Recognition of a dynein light chain by a helical minibinder

A site built from strands and loops poses a mixed chemical problem for a helical partner. Nonpolar side chains must be covered without being crowded, while charges and backbone groups that give up their water need new partners. The dynein light chain of Trichinella presented such a surface to a minibinder of 94 residues. All structures and binding outcomes described here were computed, and none was measured.

Target sequence: MASNEENSSMNWTVTDMTPEMQQSAMQLAKEALKDSTDLNKVAQMIKRDFDKKWGSNWQCFVTDQLDWLPSNWKSEKKAFIFFGIKKLRVFLFQE

Starting binder sequence: SEEEKEKEAKESEKIAKRLAKRVKEFVKNYDFKGTEKQKKKELKILKEIIKAIEENPDDLEKILKFIAKQLKKFSADTGVGVKLLQIVFEELEN

Backbone model:
């Protein structure tokens, strides 16, 4: 049960953020998921806190859909983190 | 632990092998939109990504960090970066 998740999934990260920003994003997602199972609400909580701490306009999406991608992500010279947590995908990026 | 590091390296090699294969297939078969200049530049970036994967098969964290840096070089209007990210996430989830 635990071994299936420990070895294969949801702990990989694709990001250009500093270690501090990465830890902040992952910790916020962990905490938001304790407070709500509404994925849109989780995303809003992450965005709100990131806007407050790191400035600029952030967007956040949280999904359980493996084939979903944010269509409005424009990667050029903007900070982003994409990661898995508890079988969800979190996309957090600066507009 | 040493045991966890061995498991991570073996998992990395499995993912890296599949990822390199899929990125190579993407390069071969993808109908690039945009100018020939954009196509040449973005194909070169994809080949650099393939090289990084093949040179670092046991270090997925290094591979993903390099891919993240390269993703910033793709033009938003070609859609190549988004499609590459889809490939990466699909292989990470398998």
């Amino acid at each position: 049960m635990a071994s299936n998740e420990e070895n294969s999934s949801m702990n990989w990260t694709v990001t250009d953020m500093t270690p501090e920003m990465q830890q902040s994003a992952m910790q916020l997602a962990k905490e938001a998921l304790k407070d709500s199972t509404d994925l849109n609400k989780v995303a809003q909580m992450i965005k709100r806190d990131f806007d407050k701490k790191w400035g600029s306009n952030w967007q956040c999406f949280v999904t359980d859909q493996l084939d979903w991608l944010p269509s409005n992500w424009k990667s050029e010279k903007k900070a982003f983190i994409f990661f898995g947590i508890k079988k969800l995908r979190v996309f957090l990026f600066q507009e | 632990s040493e045991e966890e590091k061995e498991k991570e390296a073996k998992e990395s090699e499995k993912i890296a092998k599949r990822l390199a294969k899929r990125v190579k297939e993407f390069v071969k078969n993808y109908d690039f939109k945009g100018t020939e200049k954009q196509k040449k530049k973005e194909l070169k970036i994809l080949k650099e990504i393939i090289k990084a994967i093949e040179e670092n098969p046991d270090d997925l964290e290094k591979i993903l960090k390099f891919i993240a840096k390269q993703l910033k070089k793709f033009s938003a209007d070609t859609g190549v970066g988004v499609k590459l990210l889809q490939i990466v996430f699909e292989e990470l989830e398998n």

In the starting model, the binder's third and fourth helices lay against target strand residues including W12, V14, F80, F82 and F91, and against a target loop bearing L69 and W73. Each mutant was made from, and compared with, the best design so far, called the baseline.

The edits L64S and A68M, both in the third helix, made the modelled interaction much weaker. Binder L64 had rested on target V14, and A68 on target V14, T15 and F80, whereas the mutant could not be placed reliably. Either the loss of a nonpolar side chain or crowding at a small position could have been responsible. The starting design remained the baseline.

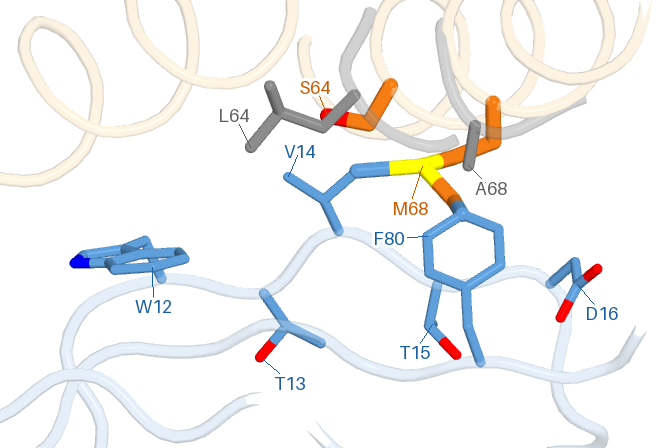
L64S and A68M near target V14, T15 and F80, with old side chains gray, new ones orange and target residues blue. Only one of the repeated predictions is pictured each time, with dashes for its possible hydrogen bonds; the discussion ignores those that don't recur across predictions.

With L92V, in the fourth helix, predicted affinity was essentially unchanged. Valine lay against target W12 as leucine had, and binder E93 gained a hydrogen bond to that tryptophan. A shorter aliphatic group apparently sufficed, but it offered no advantage and was not kept.

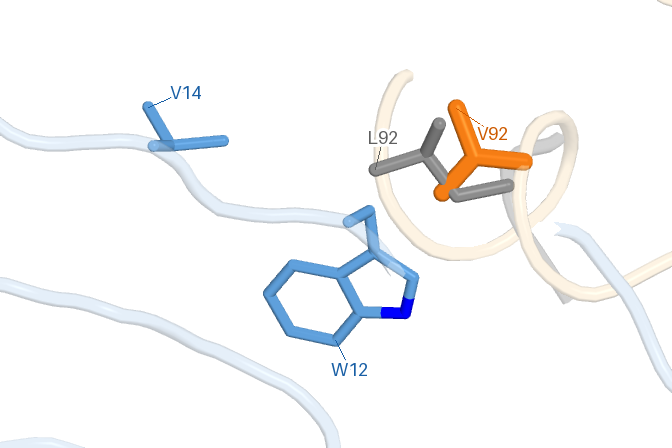
L92V beside target W12 and V14.

Computed binding went down sharply with A68L and G81M, and both were discarded. Alanine had fitted against target V14, T15 and F80, and glycine had grazed target W73. With both enlarged, no dependable bound arrangement emerged, suggesting that at least one position lacked spare room.

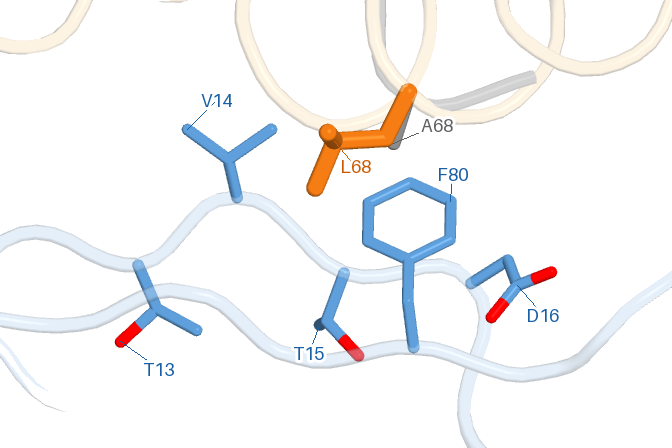
A68L laid onto the earlier design's pose, near target V14, T15 and F80.

F89L increased predicted affinity greatly. In the fourth helix, phenylalanine had contacted target F82, R89 and F91. Leucine retained the latter two and exchanged F82 for target W12, while binder L71 lost contact with target W73. A branched aliphatic group may have fitted among the target's rings more easily than another rigid ring. This mutant became the baseline.

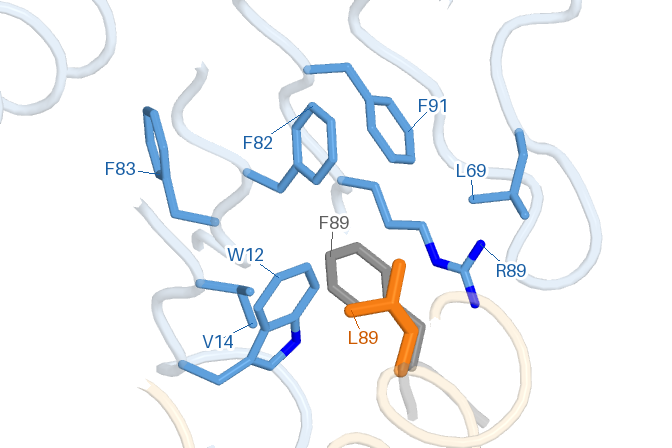
F89L among target W12, F82, R89 and F91.

The modelled interaction grew stronger with A76D and L85M. In the binder loop between the third and fourth helices, aspartate added hydrogen bonds to the backbone of target S75 and E76, despite the nearby negative charge of E76. Methionine kept leucine's contacts with target L69, W73 and F82 and also reached V14 and F80, as suits a long, flexible side chain. Either edit could have supplied the gain, and both were carried forward.

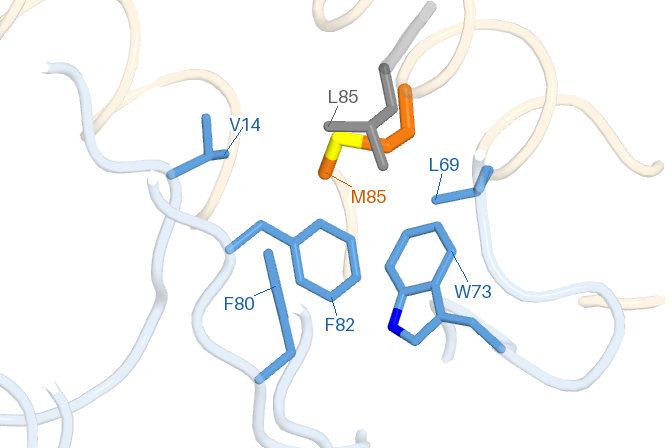
L85M among target V14, L69, W73, F80 and F82.

F74Y with V82S decreased predicted affinity and was set aside. Either ring at binder position 74 only skimmed target S75 and E76. Valine, however, had leaned on target W73, which serine scarcely reached. Reduced cover of the tryptophan was a plausible cause, although the edits were not separated.

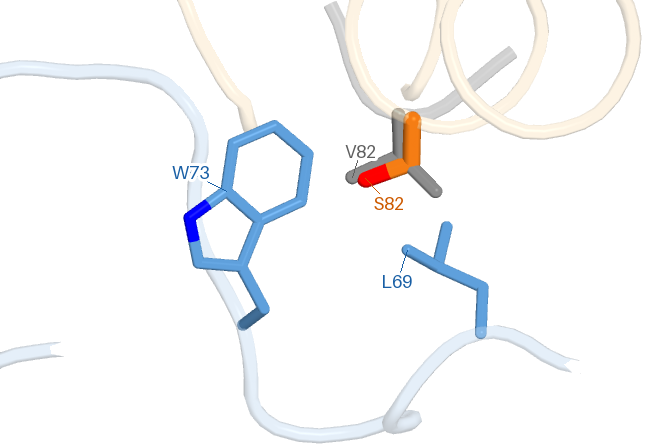
V82S beside target L69 and W73.

After K72Y, computed binding went far down, and the baseline stood. The lysine in the third helix had formed a salt bridge with target D16 and lain along target K77. Tyrosine instead met target E76, and binder L71 lost its backbone hydrogen bond to target S75. New contacts from L71 to target W73 and F80 evidently did not compensate for these polar losses.

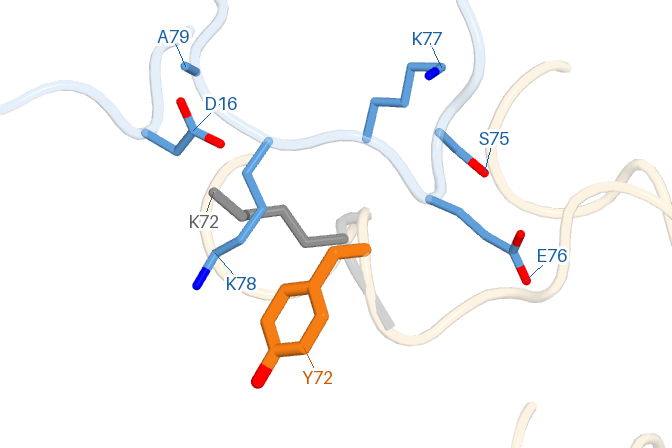
K72Y near target D16, E76 and K77.

D76P weakened the modelled interaction and was not adopted. Proline has neither a carboxylate nor a backbone amide hydrogen, and the aspartate's hydrogen bonds to target S75 and E76 disappeared, as did the bond from binder L71 to target S75. This network appeared to be worth more than relief from the like charge of target E76, even with a new salt bridge between binder E93 and target R89.

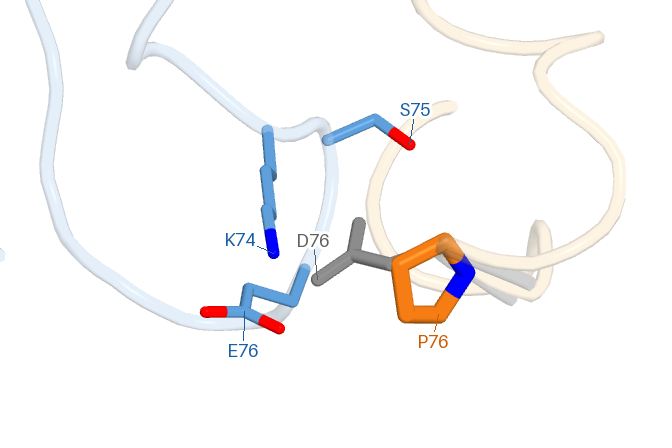
D76P beside target K74, S75 and E76.

Predicted affinity decreased steeply with M85S. Methionine had spanned target V14, L69, W73, F80 and F82, and with serine the binder had no reliable placement. A short hydroxyl side chain presumably could not fill this hydrophobic centre, so methionine stayed.

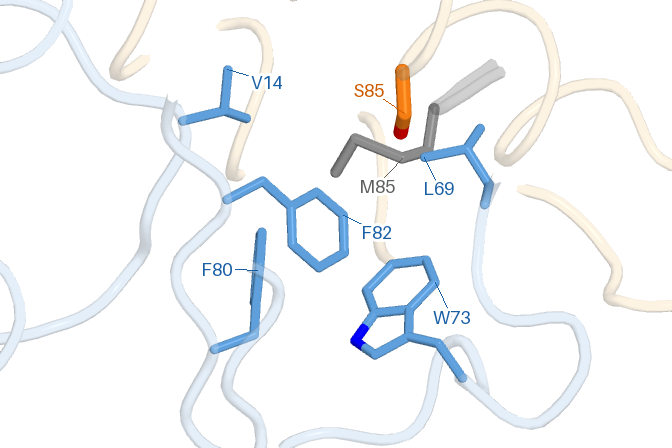
M85S among target V14, L69, W73, F80 and F82.

K72P and N94Q together left the modelled interaction much weaker. Proline gave up the salt bridge to target D16 and may also have distorted the helix. At the binder's terminus, glutamine lost asparagine's contacts with target L66 and K87, including a hydrogen bond to the K87 backbone. The damage could not be apportioned, and neither edit was retained.

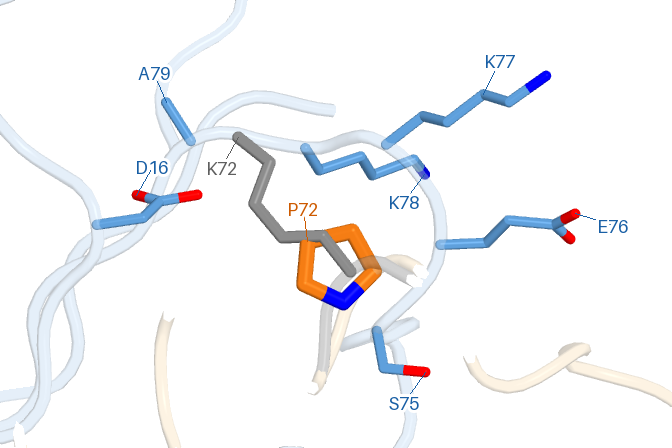
K72P near target D16, S75, E76 and K77.

Computed binding went down with L89Y and E90N, leaving the baseline in place. Tyrosine kept leucine's contacts with target W12 and F91 but left L69 and extended to L66 and D67, while binder M85 lost target F80. Position 90, previously without a consistent partner, only brushed target D67. The result agreed with a preference for leucine over an aromatic ring at binder position 89, though E90N may have contributed.

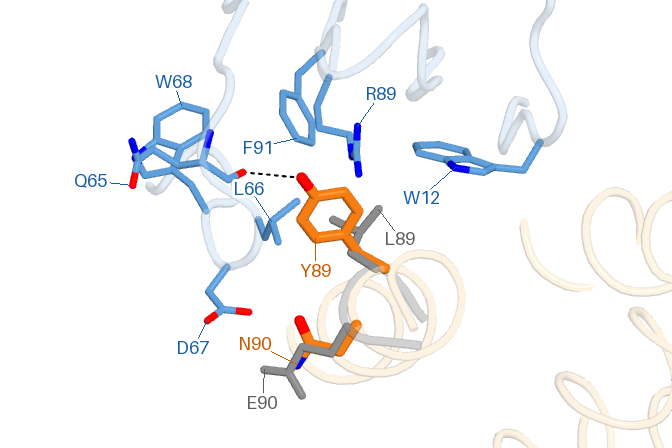
L89Y and E90N near target W12, L66, D67, R89 and F91.

E11Y, in the first helix, left predicted affinity about level and was not kept. Glutamate had touched target M10, whereas tyrosine found no lasting partner, and binder Q86 regained contact with target L69. This peripheral position seemed to matter little.

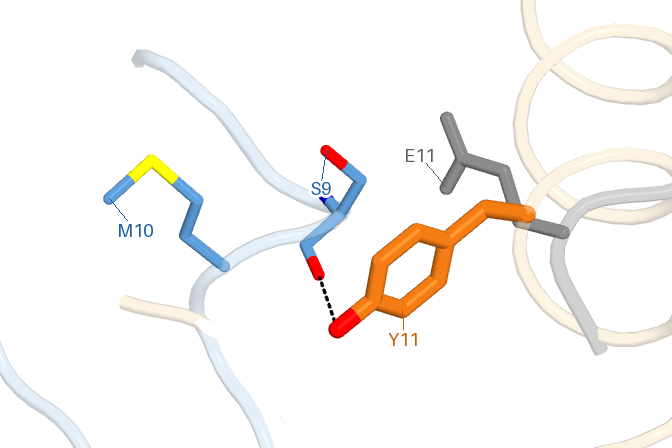
E11Y near target S9 and M10.

The pair G81L and N94Y sent computed binding sharply down and was dropped. Leucine pressed on target W73, which glycine had only grazed, and tyrosine lost the terminal contacts with target L66 and K87. Binder K72 also parted from target K77, and binder D76 lost a hydrogen bond to the backbone of target E76. Bulk at position 81 may have displaced the neighbouring loop, but the terminal edit offered another explanation.

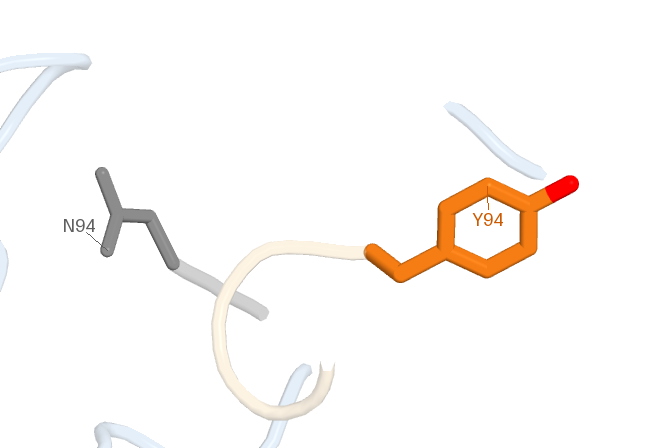
N94Y with the old binder laid onto the new pose and no target residue close enough to be drawn.

L92Y caused a large decrease in predicted affinity, so leucine was retained. Both residues lay against target W12 and made a backbone hydrogen bond to target R89, and the contacts therefore did not explain the loss. Since valine had been tolerated, the size or polarity of tyrosine was a possible cause.

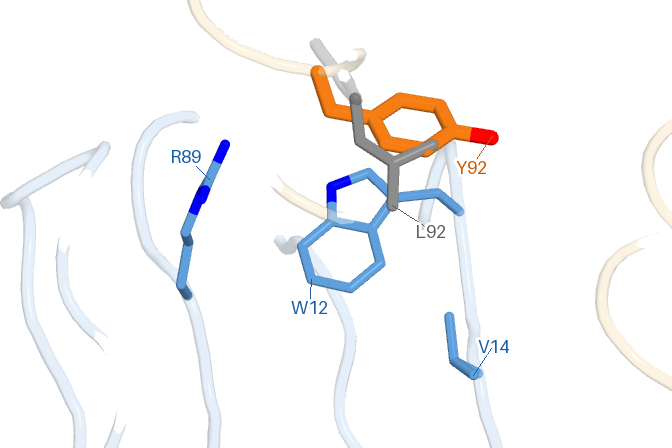
L92Y near target W12, V14 and R89.

V82Y and E93D strengthened the modelled interaction. Where valine had met only target W73, tyrosine also lay along L69, P70 and S71 and hydrogen bonded to the backbone of L69 and P70. Glutamate 93 had made a backbone hydrogen bond to target W12. Aspartate bonded to W12 and the backbone of target D67 and formed a salt bridge with target R89, despite the like charge of D67. Both edits entered the baseline, their separate contributions unknown.

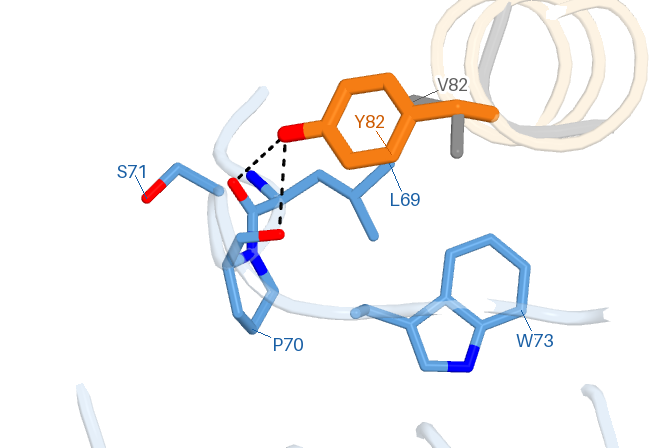
V82Y beside target L69, P70, S71 and W73.

With A68V and Y82L, computed binding fell a long way, and neither was kept. Valine preserved alanine's contacts with target T15, D16 and F80, but leucine touched only target L69 and could not replace tyrosine's hydrogen bonds. Backbone bonds from binder K72 to target K77 and from binder D76 to target E76 also vanished. Loss of the phenol, crowding at position 68, or both may have loosened the hold on the target loop.

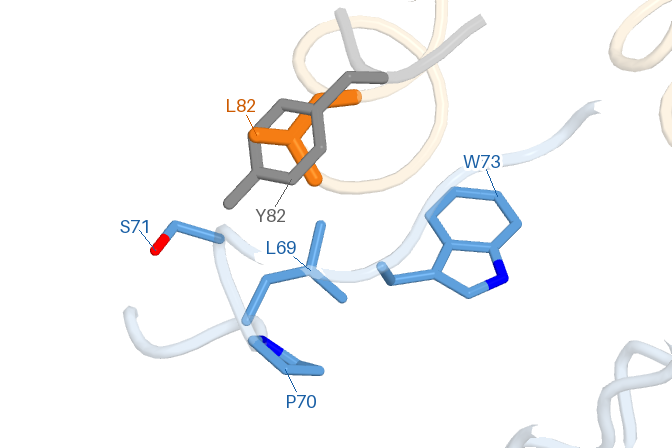
Y82L beside target L69, P70, S71 and W73.

The best design overall carried A76D, V82Y, L85M, F89L and E93D. Its interface was predicted with confidence, and its predicted affinity was far above that of the start.

Final binder sequence: SEEEKEKEAKESEKIAKRLAKRVKEFVKNYDFKGTEKQKKKELKILKEIIKAIEENPDDLEKILKFIAKQLKKFSDDTGVGYKLMQIVLEELDN

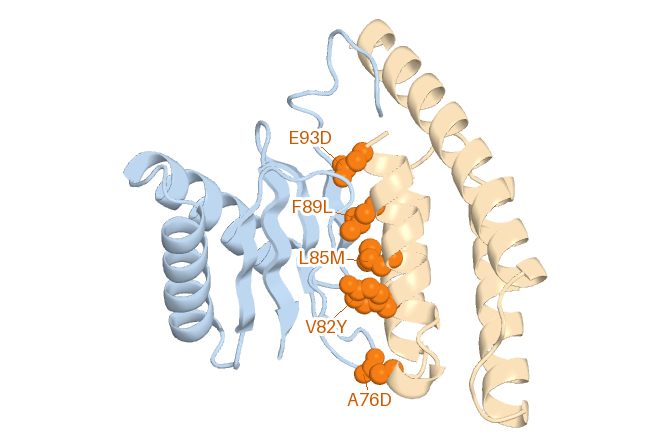
The whole final complex, with the target pale blue, the binder pale orange and side chains that differ from the start as orange spheres.

The predictions favored a binder that met the target's aromatic core with aliphatic side chains. Leucine at binder position 89 gave the only gain traced to a single edit, and position 85 needed a substantial nonpolar group, with methionine reaching furthest. Leucine or valine at 92 served against target W12. The best design also kept L64 against target V14 and small residues at 68 and 81, although these positions were changed only in paired edits.

Around that core, the predictions favored polar partners for the target's loops: lysine at binder position 72 for target D16, and aspartate at 76 for the backbone of target S75 and E76. On joint evidence, they also favored tyrosine at 82 along target L69 to W73 and aspartate at 93 beside target R89. They argued against aromatic rings at binder positions 89 and 92, serine at 85, proline at 76, removal of the lysine at 72 and, less certainly, added bulk at 68 or 81 or replacement of the terminal N94.